# Fitting a nanobody to a mixed surface on BH0206

How does a binder cover greasy side chains when charged ones lie all around them? That was the problem posed by this site on BH0206, a protein from Bacillaceae. Its strands displayed isoleucines, a leucine and a phenylalanine among glutamates, while nearby loops added arginines and an aspartate. Covering a nonpolar patch can be favorable, but burying a charge without a partner is costly.

Target sequence: MAQQQPTVNLNDVVKNHASPPPCDSLLKIDIIEAVKGQATAIWQPDASFVNGVGVVMGGFVSSAADVAMAYAVASILNEKQTFGSIHLHTTFHRPVFPGRVTVIANVKKQGRSVSYVEAELFQRDRLVATSVSSVIIKEIN

Starting nanobody: EVQLVESGGGLVQAGESLRLSCAASGSNDEIVYMGWYRQPPGKQREGVAAIIGSSYLRYAESVKGRFAISKANAKNTVYLQMNSLRPEDTAVYYCKVITSEDPYWGQGTQVTVSS

In silico complex, binder last:
Amino acid sequence: MAQQQPTVNLNDVVKNHASPPPCDSLLKIDIIEAVKGQATAIWQPDASFVNGVGVVMGGFVSSAADVAMAYAVASILNEKQTFGSIHLHTTFHRPVFPGRVTVIANVKKQGRSVSYVEAELFQRDRLVATSVSSVIIKEIN
Amino acid sequence: EVQLVESGGGLVQAGESLRLSCAASGSNDEIVYMGWYRQPPGKQREGVAAIIGSSYLRYAESVKGRFAISKANAKNTVYLQMNSLRPEDTAVYYCKVITSEDPYWGQGTQVTVSS
Repeated sequence: MAQQQPTVNLNDVVKNHASPPPCDSLLKIDIIEAVKGQATAIWQPDASFVNGVGVVMGGFVSSAADVAMAYAVASILNEKQTFGSIHLHTTFHRPVFPGRVTVIANVKKQGRSVSYVEAELFQRDRLVATSVSSVIIKEIN
Repeated sequence: EVQLVESGGGLVQAGESLRLSCAASGSNDEIVYMGWYRQPPGKQREGVAAIIGSSYLRYAESVKGRFAISKANAKNTVYLQMNSLRPEDTAVYYCKVITSEDPYWGQGTQVTVSS
């Protein structure tokens, strides 16, 4: 086996201030809280996130939602469990601009093998996007 | 560090009103969330109402039209006006504040609604 990236326990990032996955740093997103299926993140896209029409690219908006939802899901898993996304659907309600975005994610239903999670993104006192995802829960071997 | 001071709970009859307040002090960090949760007897804590940012309001479906959340910007104080109270609104009500740095919970205040 060639080199692999080290895995990151998302609960340790929040609870123990462990280093986050590299993608959190790339996206400029910080998780403030993740407990009992809820996560709150502060996302701070800068000008490098802007697309050719002058707003933050929708793919980054969806990625910020995805990160927050991942922490919400991790907060209800034990150390022998992992998860993977089945789908990610984002509705863009308003343009997003550089600056602070608050992301709130909630696990809405926890099934035996599949969990449903939602995220809401807020900027300048407006709901700018919503996202939903289904994740499959797997045991780590 | 933020300190939260809650007040306004008590015992009331069904159909009456109460107003809860929660004053936040002790931090220069920007407040991004102010709201209320409740824990009914023998049940898990659940969200009731929140202000996200300075003015975006959220309500649980069970309280829409009966409860109103508001805040006094100059005092970092959030209020919950609870009208048309029902016995199922009986719970310990908790203030929650999230800053750009940390979440904070109040100590809780009991609301009891008798029939």

All structures and effects here came from a predictive model, not from measurement, and real binding may differ. Residues are numbered sequentially along each chain, not by an antibody scheme. Each mutant was made from, and compared with, the best design so far, called the template.

## 1. Y56→H

The binder's Y56, in CDR2, rested against the target's F122 and L127. Histidine was predicted to weaken binding greatly. The mutant could not be placed reliably, so any reason is tentative: a smaller, more polar ring may have lacked support in this version of the interface.

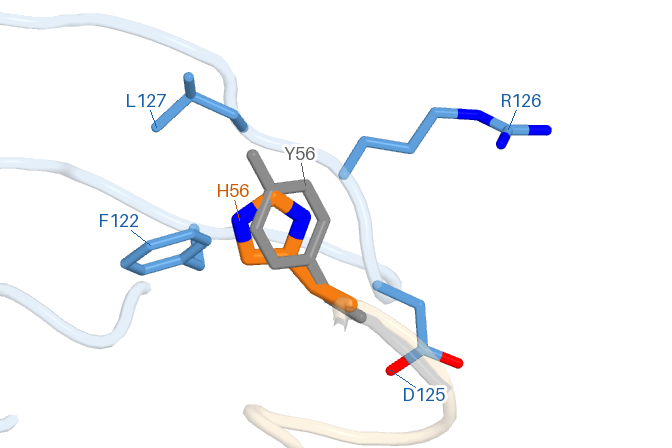
Y56→H overlaid on the template's pose, with the old side chain gray, the new one orange and the target's F122, D125, R126 and L127 blue. The close-ups each come from a single predicted structure, whose polar contacts are dashed; a bond that most other predictions lack is treated as absent in the text.

## 2. I52→D

Also in CDR2, I52 packed against the target's I104 and F122. With aspartate, the design was expected to be a much weaker binder. No dependable pose emerged, plausibly because a carboxylate gives up water and gets little back from a nonpolar patch.

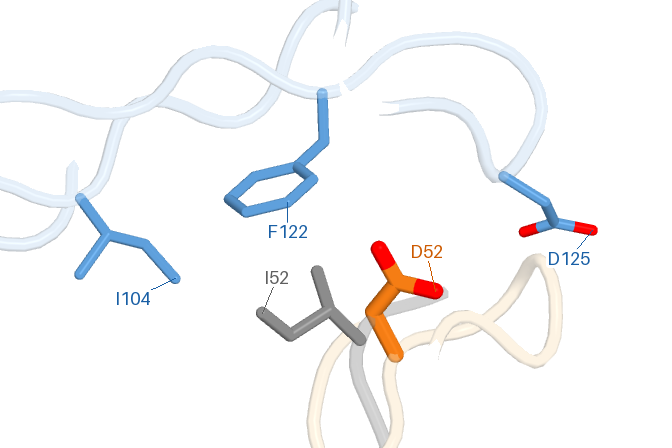
I52→D overlaid on the template's pose, beside the target's I104, F122 and D125.

## 3. D102→S

In CDR3, the binder's D102 only grazed the target's I32. Serine left predicted binding essentially unchanged, and the template stayed. The contact remained just as faint, suggesting that little depended on this acid.

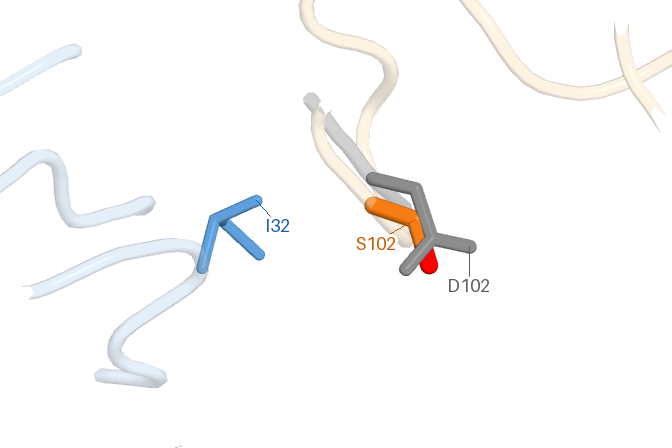
D102→S near the target's I32.

## 4. E101→K

Next door, the binder's E101 also brushed the target's I32. Reversing its charge was predicted to strengthen binding, and this mutant became the template. Lysine touched I32 just as lightly, so the contacts did not explain the gain. A longer-range attraction to acids such as the target's E33 was one possibility.

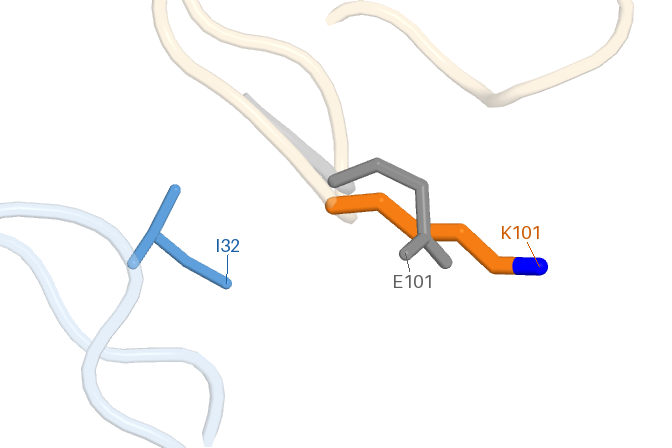
E101→K near the target's I32.

## 5. R58→H

CDR2's R58 formed a salt bridge with the target's E120. Predicted binding was sharply reduced with histidine, and no trustworthy complex remained to inspect. Histidine is shorter and mostly neutral, but whether the charge, the ring's shape or something else mattered could not be told.

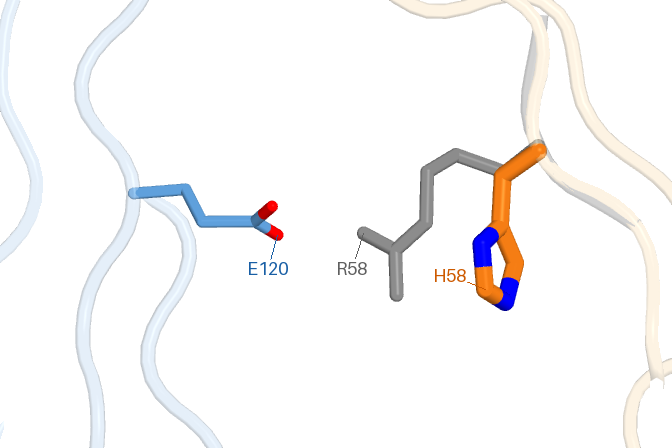
R58→H overlaid on the template's pose, beside the target's E120.

## 6. Y56→F

This mutation removed the hydroxyl from the binder's Y56, which lay on the target's F122 and L127. It was expected neither to help nor to hurt, and was not kept. Phenylalanine retained that packing, so the ring seemed to do the work.

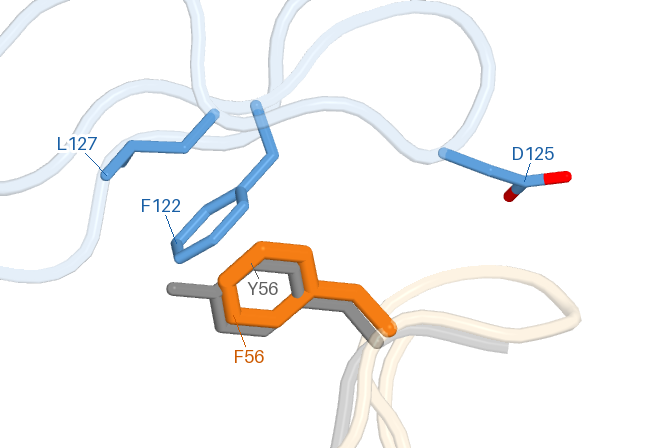
Y56→F with the target's F122, D125 and L127.

## 7. G53→E

With no side chain, G53 in CDR2 scarcely reached the target's D125. The glutamate mutant was expected to be a stronger binder and became the template.

E53 formed a salt bridge with the target's R100, hydrogen-bonded to its T102 and the backbone of R124, and packed against F122 and D125. The binder's V32 also picked up packing on R100. Filling this space with a well-partnered acid apparently outweighed the like charge on D125 nearby.

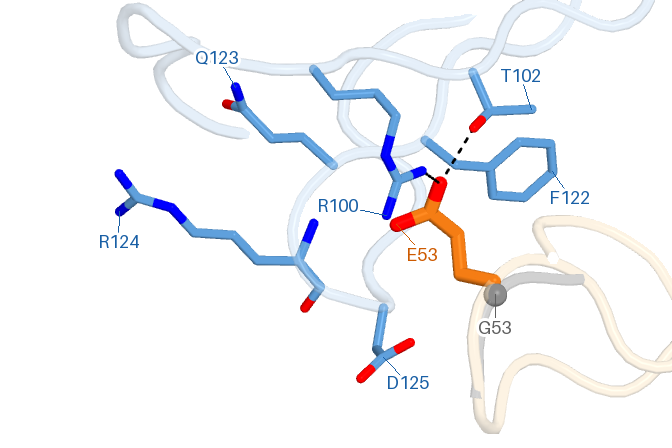
G53→E among the target's R100, T102, F122, Q123, R124 and D125.

## 8. R58→N

The binder's R58, still paired with the target's E120, was now replaced by asparagine. Predicted binding was about the same, and arginine stayed. N58 hardly touched E120, so the salt bridge appeared dispensable in this template. The earlier histidine result might have reflected a poorly fitting ring, or a template that still lacked E53.

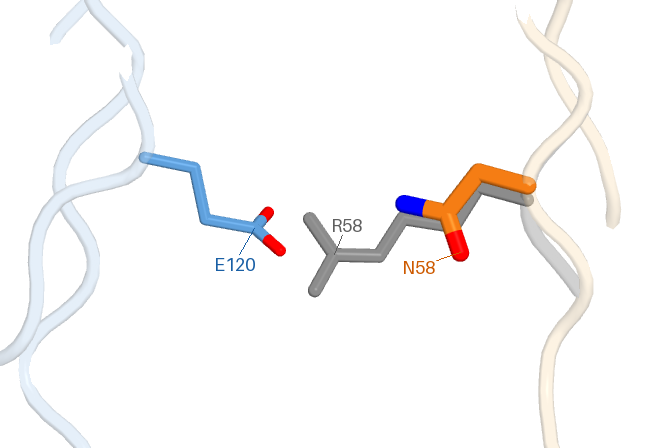
R58→N near the target's E120.

## 9. D29→L

In CDR1, D29 had no lasting contact with the target. Leucine made no real difference to predicted binding and was not carried forward. It found no steady partner either.

Elsewhere, the binder's Y56 gained contacts with the target's R126 and L127 backbone, and the binder's S100 packed on I42. Meanwhile, the binder's V32 lost its packing on the target's R100, and E53 its bond to the R124 backbone. These shifts may have cancelled out.

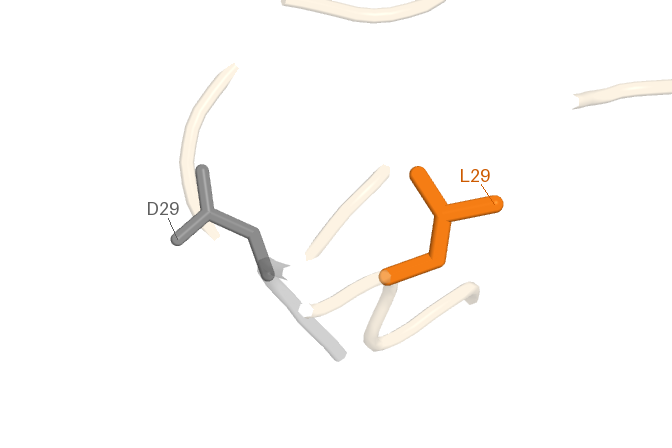
D29→L, with no target residue close enough to be drawn.

## 10. I52→R

The binder's I52, seated on the target's I104 and F122, was changed to arginine. This was expected to hurt binding badly, and the model settled on no reliable pose. A positive charge thus fared as poorly as a negative one, suggesting a need for nonpolar packing.

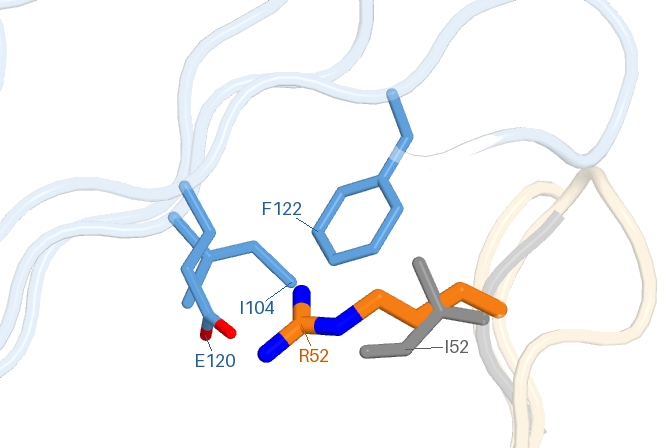
I52→R overlaid on the template's pose, beside the target's I104, E120 and F122.

## 11. S100→T

In CDR3, the binder's S100 lightly touched the target's I32 and I42. Threonine improved predicted binding, giving a new template. It kept those faint contacts and also brushed the target's R100. The added methyl may have improved the fit or steadied the loop, though the contacts changed too little to say.

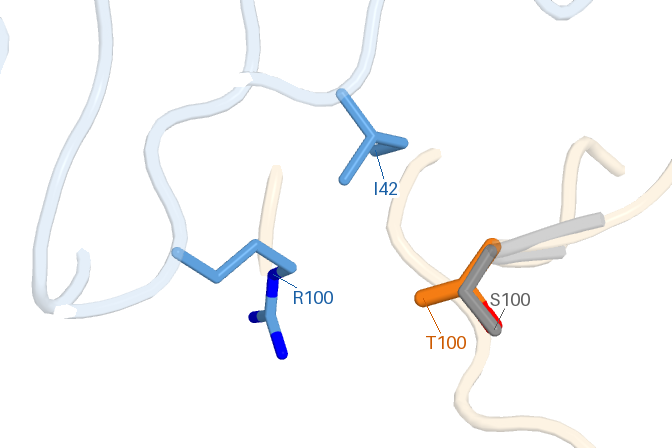
The binder's S100→T beside the target's I42 and R100.

## 12. P103→K

Further along CDR3, P103 leaned on the target's E33. Lysine was predicted to weaken binding, so proline stayed. K103 still packed on E33 but formed no salt bridge, and E33 already had a partner in the binder's K96. Proline's rigidity may have been worth more than another charge.

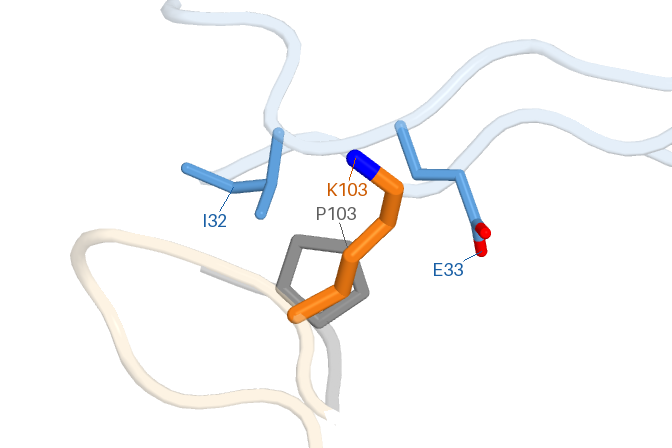
P103→K with the target's I32 and E33.

## 13. Y56→H

The binder's Y56 still lay against the target's F122 and L127 when histidine was tried again. This time, the mutant was expected to be a stronger binder, and it became the template.

H56 kept F122, traded L127 for packing on D125 and R126, and hydrogen-bonded to the backbone of D125. The binder's S55 gained a hydrogen bond to D125 too. Since the first attempt, the template had acquired K101, E53 and T100. Nearby E53 might have positioned CDR2 to use a polar ring, but no mutant isolated its role in the reversal.

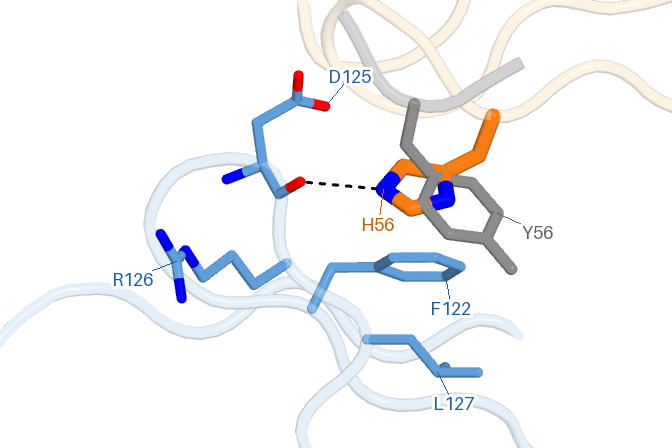
Y56→H with the target's F122, D125, R126 and L127.

## 14. I52→W

Tryptophan offered a large, mostly nonpolar replacement for the binder's I52, which packed on the target's I104 and F122. Predicted binding was greatly reduced, and the pose was again uncertain. Hydrophobicity alone seemed insufficient: the space probably also demanded something close to isoleucine's size and shape.

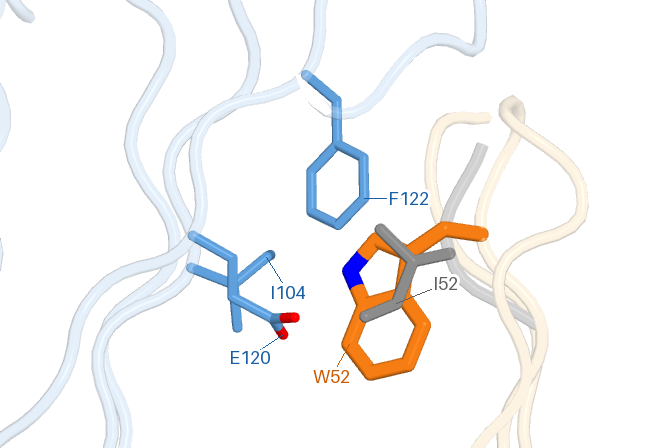
I52→W overlaid on the template's pose, beside the target's I104, E120 and F122.

## 15. S54→N

In CDR2, S54 made a backbone hydrogen bond with the target's D125. Asparagine was expected to hurt binding and was not kept.

N54 merely skimmed D125. The binder's E53 and H56 lost their packing on D125, and S55 its backbone bond to it, although E53 gained packing on the target's T102. The larger side chain probably nudged this stretch of CDR2 out of place.

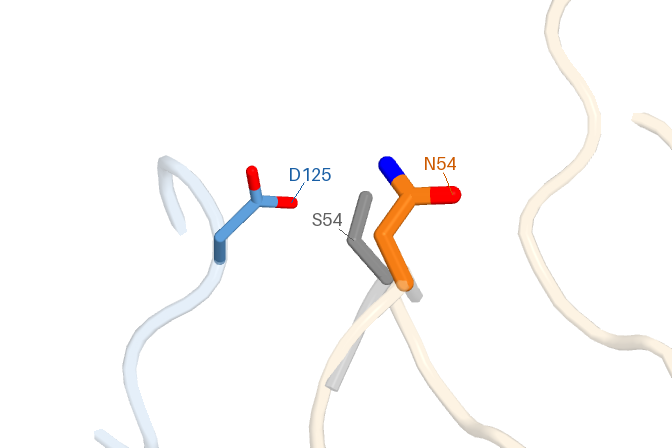
S54→N beside the target's D125.

## What the target wanted

The best design carried G53→E, Y56→H, S100→T and E101→K. It was expected to be a much stronger binder than the starting nanobody, and its interface was modelled with confidence.

Final nanobody: EVQLVESGGGLVQAGESLRLSCAASGSNDEIVYMGWYRQPPGKQREGVAAIIESSHLRYAESVKGRFAISKANAKNTVYLQMNSLRPEDTAVYYCKVITTKDPYWGQGTQVTVSS

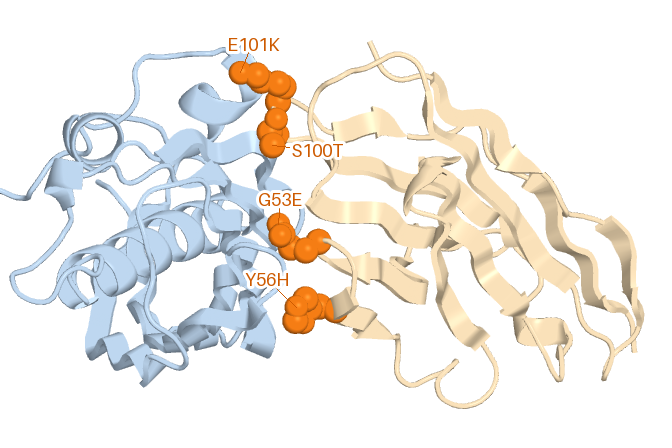
The final complex, with the target pale blue, the binder pale orange and the side chains that differ from the start as orange spheres.

The predictions favored a compact, nonpolar I52 against the target's I104 and F122, surrounded by well-placed polar groups. E53 reached the target's R100 and T102, while a small S54, together with S55 and H56, held the D125 loop. Position 56 accepted tyrosine or phenylalanine, and favored histidine only in the later template.

In CDR3, the predictions favored threonine at 100, lysine at 101 and proline at 103. The binder's V32 and I98 supplied further packing, on the target's I42 and T102 and its I32 and T40 respectively, while E30 and K96 paired with the target's R100 and E33. None of those four binder positions was varied. Positions 29 and 102 tolerated the changes tried, and R58 could give up its salt bridge for asparagine.

The predictions argued against charge or bulk at binder position 52, asparagine at 54, lysine at 103 and, in the template tested, histidine at 58. They also favored judging each side chain in context, since the same mutation could be expected to hurt one template and help another.